Client: A histidine sits beside a run of hydrophobic side chains where helices meet strands in my target, an ABM domain-containing protein from Arthrobacter. I have a 93-residue minibinder for that site.

The target sequence is: MRSSCWSDVPLPRKKPKLILEHATLTIRPDGHEAFLAAFPQIRAHLVASRGCRSVDLYPSVDREDVYLLRVAWDTLEDHTEVFPGSEHGRAVLAELQDHVQSLDIVHFGGVPVSTSA

The starting design is: GLSPRERREALAFARFYLQYLLRANKRTIRRLREVARREGSRRAEEEAEEEVRAIFRVMRRALRDFVRERGLDFEDFLQSPEYLDAMRAFLAQ

Structure prediction before any mutation:
């Protein structure tokens, strides 16, 4: 019935089906305008990437040189394994390197936690 | 060969690429550190360790390919301040 080693592997329905990447980007102090000018190309590469479902960029209201890049992926591995080694991923990282002083990345499951009501 | 300026730029980009890989895989790397701390050969942790090792193999391969594409020697990169400082800074988090 079950393969014996698969009963403890997360099933698709127990593993988040959609992954939300939140990349907090700190832009170089004098690079704000250049970054925004480059973003359409960054977005185009992300949208073309395997498993990418959406790409949105939001300015921080707390820190002038900070943006949230929010990317939805079909799977975590599409972002963490496939993307960085792909042609599109390398193009995105090359652009980010030119503009980003530092970054941090956190992943969330894309299915909201429901409350019983 | 790379000029000295080209080499510095390639190393900076390789460092950025490494930092990206590390930050994108933060959860898996955090689990590796937890497993290493729990030394004592927990049989139940074998799957977690194997999964983490698989992620590191993917990261290392991607990094190697990226570094070589930029004209750098991968083994030289692994000994470079760019690599060592990035790894130290990441592990200190």
């Amino acid at each position: 019935m079950r393969s014996s080693c698969w009963s403890d592997v997360p099933l698709p329905r127990k593993k988040p089906k959609l992954i939300l990447e939140h990349a907090t980007l700190t832009i170089r102090p004098d690079g704000h305008e250049a970054f925004l000018a480059a973003f359409p190309q960054i977005r185009a590469h992300l949208v073309a990437s395997r498993g990418c479902r959406s790409v949105d960029l939001y300015p921080s209201v707390d820190r002038e040189d900070v943006y949230l890049l929010r990317v939805a992926w079909d799977t975590l591995e599409d972002h963490t394994e496939v993307f960085p080694g792909s042609e599109h991923g390398r193009a995105v990282l090359a652009e980010l390197q030119d503009h980003v002083q530092s970054l941090d990345i956190v992943h969330f499951g894309g299915v909201p936690v429901s409350t019983s009501a | 060969g790379l000029s000295p300026r080209e080499r510095r730029e390639a190393l900076a980009f390789a460092r950025f690429y490494l930092q990206y890989l590390l930050r994108a895989n933060k959860r898996t790397i955090r689990r590796l550190r937890e497993v290493a701390r729990r030394e004592g050969s927990r049989r139940a942790e074998e799957e977690a360790e194997e999964e983490v090792r698989a992620i590191f193999r993917v990261m290392r391969r991607a990094l190697r390919d990226f570094v070589r594409e930029r004209g750098l020697d991968f083994e030289d990169f692994l000994q470079s301040p760019e690599y060592l400082d990035a790894m130290r800074a990441f592990l200190a988090q």

How do they fit together?

Consultant: Every structure and outcome here comes from prediction, with nothing measured. That histidine, the target's His79, forms a hydrogen bond with Tyr20 on the binder's first helix. This helix lies across target residues including Pro84, Leu93 and Leu103, while the second reaches the target's Glu81 and Arg90. Each variant is made from, and compared with, the best binder so far, which I call the template.

Client: What does A24Y do?

Consultant: It is predicted to be strongly damaging. Ala24, on the binder's first helix, grazes the target's His79, Thr80, Ile105 and His107. With tyrosine there, no reliable bound arrangement emerges, which suggests too little room for a ring.

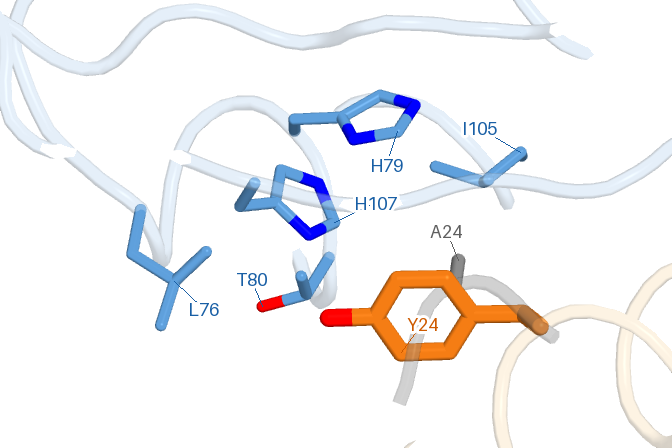
A24Y is shown with the old side chain in gray, the new one in orange, and target residues including His79, Thr80 and His107 in blue. Dashes in these pictures mark polar contacts in a single prediction; the text follows the consensus of the predictions, so the two can differ.

Client: And Y20L?

Consultant: That is also predicted to be severely damaging. Besides bonding to the histidine, the binder's Tyr20 rests against the target's Phe83, Leu93, Leu103 and Ile105. The leucine variant cannot be placed with confidence. Leucine is shorter and has no hydroxyl, so hydrophobic character alone seems insufficient here.

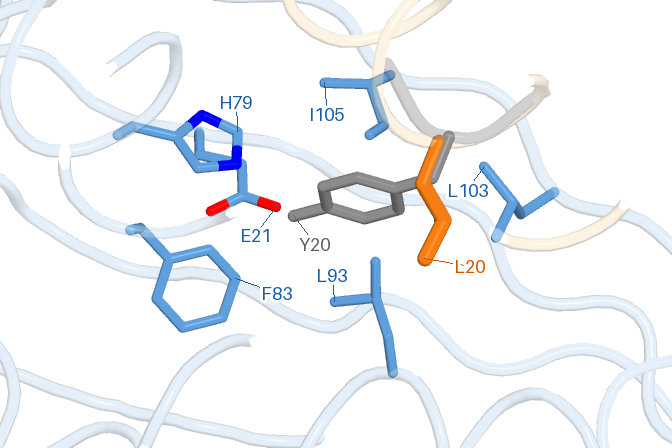
Y20L is overlaid on the template's pose, near target His79, Phe83, Leu93 and Leu103.

Client: What if A12T, Y20L and A24H come together?

Consultant: The combination is predicted to be highly damaging. In the template, the binder's Ala12 only brushes the target's Gln97, and the variant has no dependable pose from which to read new contacts. Y20L is enough for a large loss by itself, so this says little about threonine or histidine, except that they do not rescue it.

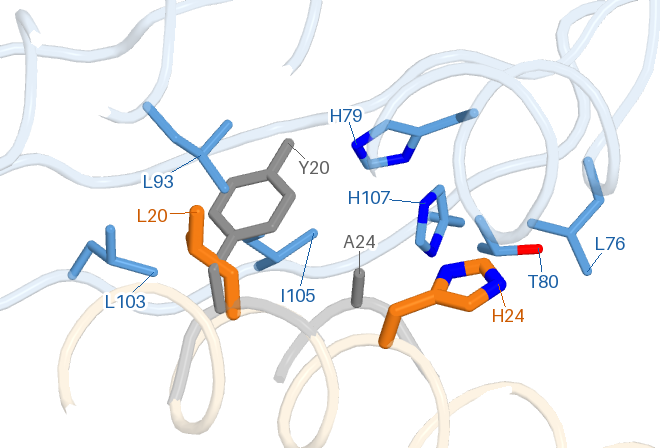
Y20L and A24H are overlaid on the template's pose, near target His79, Thr80, Ile105 and His107.

Client: How about Y20F, N25L and E69R?

Consultant: Together they are predicted to be strongly damaging, leaving the binding mode unresolved. Phenylalanine keeps the ring but lacks the hydroxyl that bonds to the target's His79. On the binder's second helix, Glu69 forms a salt bridge with the target's Arg90, which an arginine could repel. The binder's Asn25 merely skims the target's Thr80. Either lost polar pairing could matter, but their effects cannot be separated.

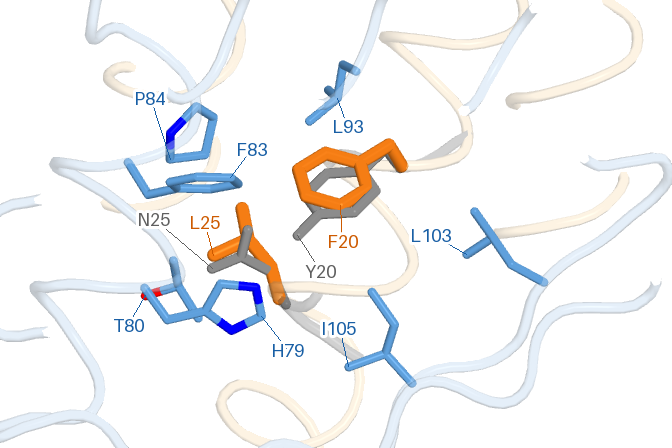
Y20F and N25L are overlaid on the template's pose, near target His79, Thr80 and Phe83.

Client: What happens with R23S, F66I and R68E?

Consultant: This set is predicted to be advantageous, and it becomes the template. The binder's Arg23 lies against the target's Leu103 and bonds to its backbone, whereas serine makes both kinds of contact with Ile105, further along that strand. On the binder's second helix, Ile66 meets the target's Arg90 as phenylalanine does, and position 68 has no lasting contact either way. The binder's Phe16 also gains the target's Val100. A shorter residue at 23 may let the helix settle against the strand, though no single mutation can take the credit.

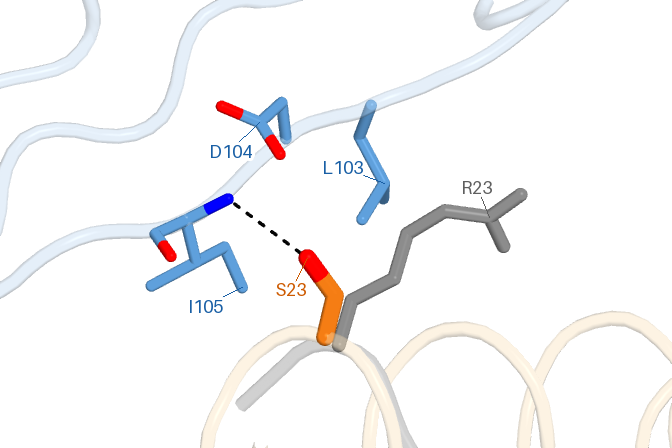
R23S is shown beside target Leu103, Asp104 and Ile105.

Client: Where do Y17L, K26N and E69Y lead?

Consultant: They are predicted to be damaging. The binder's Tyr17 bonds to the backbone of the target's Pro84 and presses against that proline and Leu93, while leucine just grazes Leu93. The binder's Lys26 has a salt bridge to the target's Asp104 and a hydrogen bond to the Ile105 backbone, and asparagine keeps neither. Tyrosine at 69 gives up the salt bridge to the target's Arg90. Each mutation removes polar contact, so all may contribute.

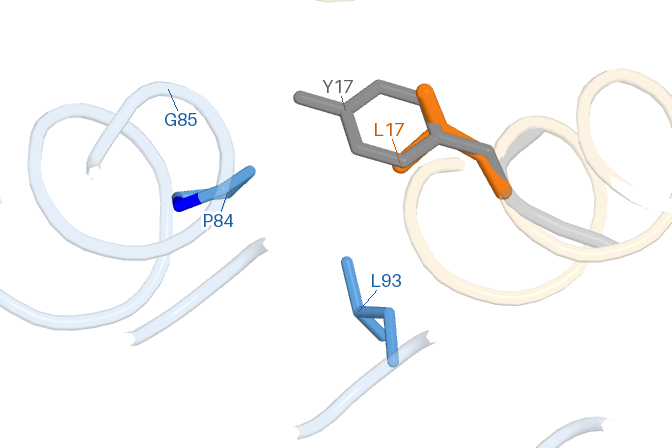
Y17L is shown beside target Pro84, Gly85 and Leu93.

Client: What about L21V, S23D and A24T?

Consultant: This first-helix trio is predicted to be damaging. Valine at 21 retains leucine's contact with the target's Pro84, and threonine at 24 meets the target's Thr80 more fully than alanine does. Aspartate at 23 keeps the bond to the target's Ile105 backbone and leans on Leu103, but brings its negative charge near the target's Asp104. Repulsion is a plausible cause, although valine and threonine, both branched near the backbone, also suit helices less well.

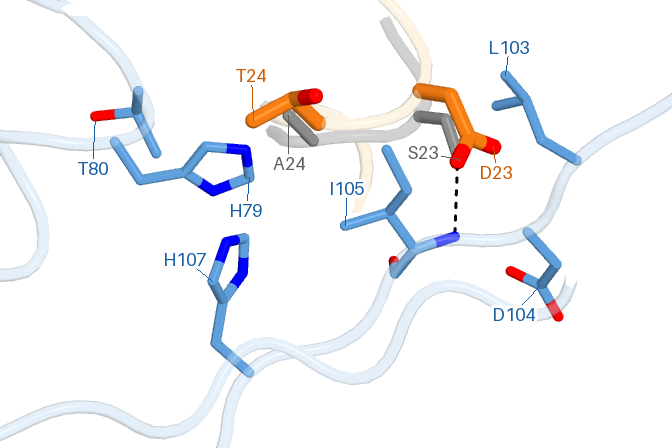
S23D and A24T are shown with target Thr80, Leu103, Asp104 and Ile105.

Client: And Y17V, Y20N and K26R?

Consultant: That variant is predicted to be damaging too. Valine at 17 keeps the target's Leu93 but loses Pro84. Asparagine at 20 still reaches the target's Leu93 and Leu103, but loses His79, Phe83 and Ile105. Arginine at 26 preserves the salt bridge without the backbone bond. Elsewhere, the binder's Arg27 and Ala62 pick up the target's Ile105 backbone and Pro84, respectively, which apparently cannot make up for the tyrosines.

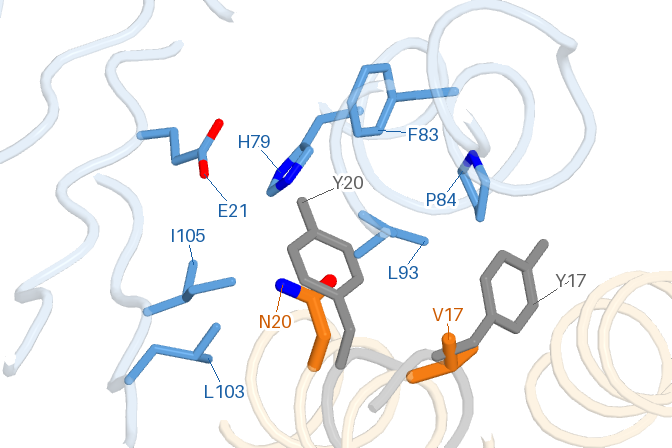
Y20N and Y17V are shown with target His79, Phe83, Pro84 and Leu93.

Client: How does F16S with I66L fare?

Consultant: The pair is predicted to be severely damaging, with no trustworthy placement on the target. Phe16, on the binder's first helix, covers the target's Leu93, Leu96, Gln97, Val100 and Leu103. A small polar serine would leave that largely greasy patch unfilled. That seems a likelier cause than the conservative exchange at 66, next to the target's Arg90.

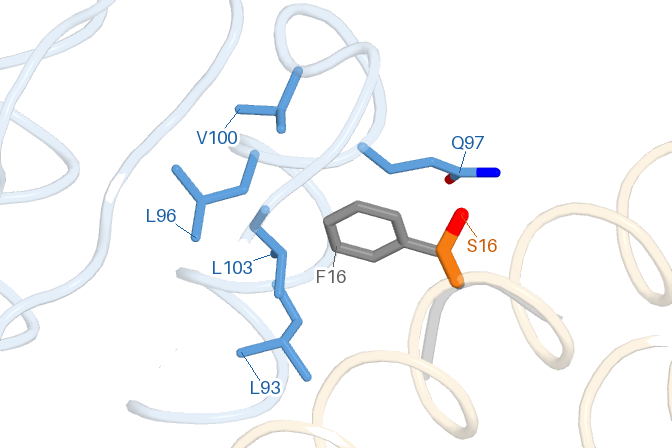
F16S is overlaid on the template's pose, near target Leu93, Leu96, Val100 and Leu103.

Client: What comes of Y20V, N25L and A44D?

Consultant: They are predicted to be strongly damaging. Valine at 20 holds on to only the target's Leu93 and Leu103, and the binder's Ser23 stops nestling against the target's Ile105. Leucine at 25 makes fuller contact with the target's Thr80, while position 44, on the second helix, stays out of steady contact. The missing tyrosine probably outweighs any added packing.

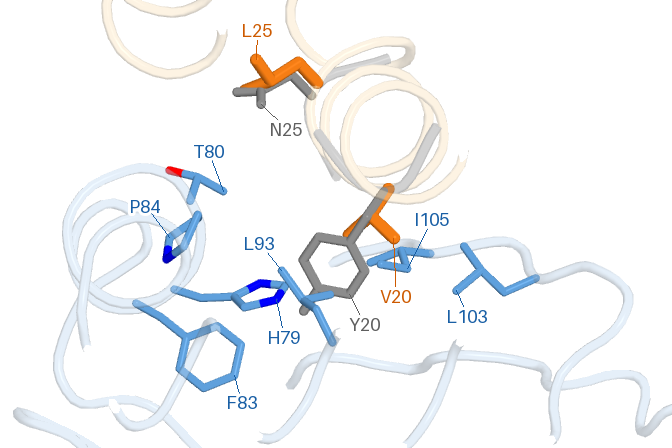
Y20V and N25L are shown with target His79, Thr80, Leu93 and Leu103.

Client: What does Y20P do alone?

Consultant: It is predicted to be highly damaging, and no credible complex results. Proline can supply neither the aromatic packing nor the bond to the target's His79. It also lacks the backbone hydrogen that a helix uses, so it may distort the binder's main contact surface.

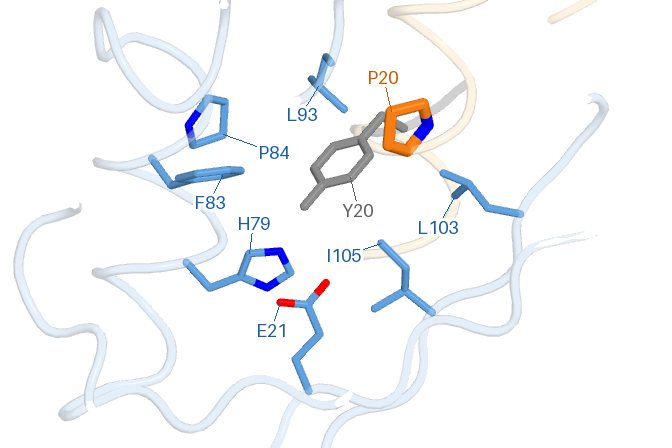
Y20P is overlaid on the template's pose, near target His79, Phe83, Leu93 and Ile105.

Client: And F16A with E39S?

Consultant: This is predicted to be severely damaging, again without a settled pose. The binder's Glu39 has no persistent target contact, so suspicion falls on removing the ring from the patch around the target's Leu96. Alanine is nonpolar and favors helices, so its resemblance to the serine variant points to lost bulk, though neither mutation appears alone.

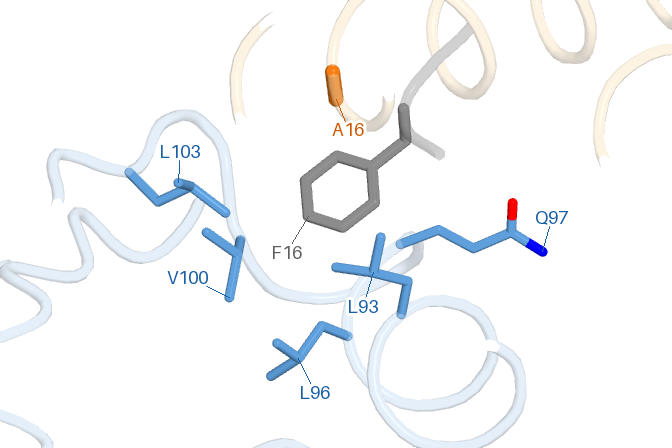
F16A is overlaid on the template's pose, near target Leu93, Leu96, Gln97 and Val100.

Client: What about A12M, F13Y and Y20N?

Consultant: These are predicted to be strongly damaging. Methionine at 12 only brushes the target's Gln97, as alanine does. The binder's Phe13 lies on the target's Leu93, Ala94 and Gln97. Tyrosine there loses Leu93 but bonds to the target's Arg90 backbone and, through its own backbone, to Gln97. Asparagine at 20 retains only the target's Leu93, while the binder's Arg27 again bonds to the target's Ile105 backbone. New hydrogen bonds elsewhere seem a poor trade for Tyr20.

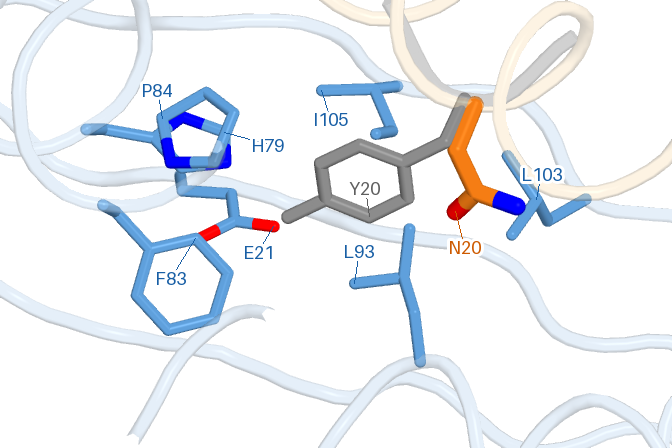
Y20N is shown with target His79, Phe83, Leu93 and Leu103.

Client: How do S23A and I66V compare with the template?

Consultant: They are predicted to be advantageous, and both enter the template. Alanine at 23 stays against the target's Ile105 without serine's hydrogen bond, and valine at 66 touches the target's Arg90 more lightly than isoleucine. These contacts do not explain the gain. Alanine's preference for helices may help, but that is an inference, and the two mutations are not separated.

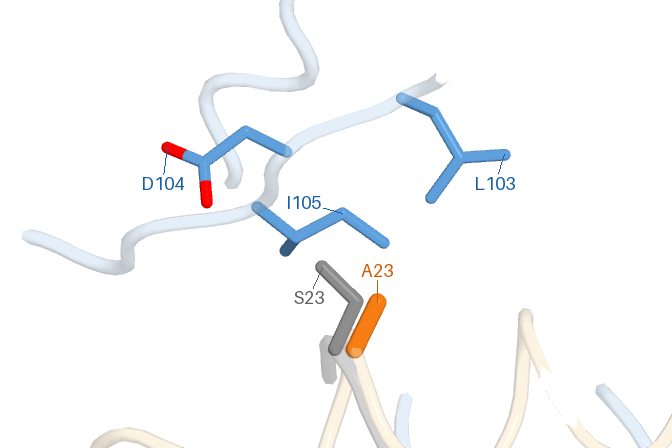
S23A is shown beside target Leu103, Asp104 and Ile105.

Client: What happens with V58T and Q79E?

Consultant: They are predicted to be tolerated, with essentially no change, so the template stays. Threonine at 58, on the second helix, has much the same shape as valine and likewise rests on the target's Glu81. The binder's position 79, on its third helix, makes no steady contact as either residue.

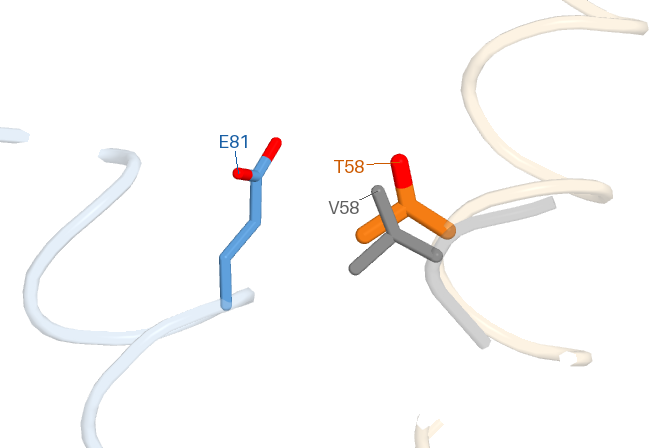
V58T is shown beside target Glu81.

Client: And A62L?

Consultant: This mutation is predicted to be advantageous and is carried forward. Ala62, on the binder's second helix, has no lasting contact, whereas leucine reaches lightly to the target's Thr80, Glu81, Pro84 and Gly85. The binder's Glu69 gains packing against the target's Arg90, while the binder's Lys26 loses its salt bridge to the target's Asp104. Leucine probably fills spare space at the edge of the interface.

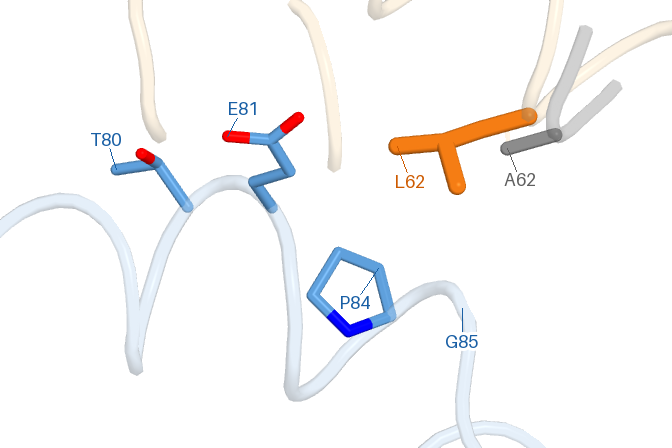
A62L is shown with target Thr80, Glu81, Pro84 and Gly85.

Client: Which design is best overall?

Consultant: It is that latest template, carrying R23A, A62L, F66V and R68E relative to the start. It is predicted to be far better than the starting design, with a confidently modelled interface.

Its sequence is: GLSPRERREALAFARFYLQYLLAANKRTIRRLREVARREGSRRAEEEAEEEVRAIFRVMRRLLRDVVEERGLDFEDFLQSPEYLDAMRAFLAQ

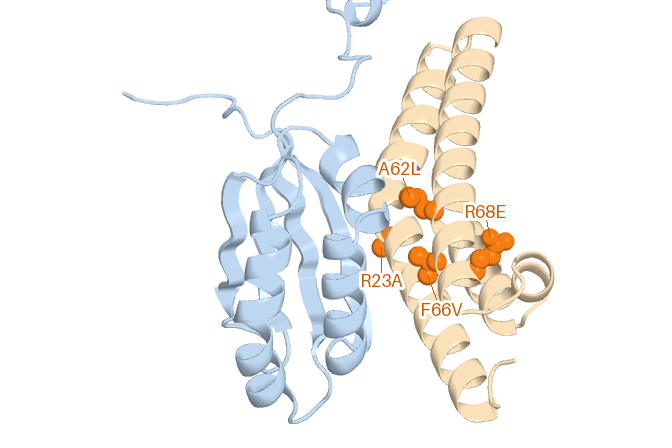
The whole final complex shows the target in pale blue and the binder in pale orange, with side chains that differ from the start as orange spheres.

Client: So what does this target want from a binder?

Consultant: The predictions favor an aromatic face on the binder's first helix. Tyr20 has the clearest support, joining hydrophobic packing to a bond with the target's His79. The binder's Phe16 covers the patch around the target's Leu96, Phe13 lies alongside, and Tyr17 bonds to the target's Pro84 backbone, though evidence for these three comes from combined mutations.

Around that face, the predictions favor small binder residues at 23 and 24, leucine at 62, and valine or threonine at 58. In the best design, the binder's Arg27, Arg61 and Glu69 pair with the target's Asp104, Glu81 and Arg90, respectively. The predictions argue against replacing Tyr20 or putting a large ring at 24 and, less directly, against shrinking 16 or 17, placing an acid at 23, or giving up the acid at 69.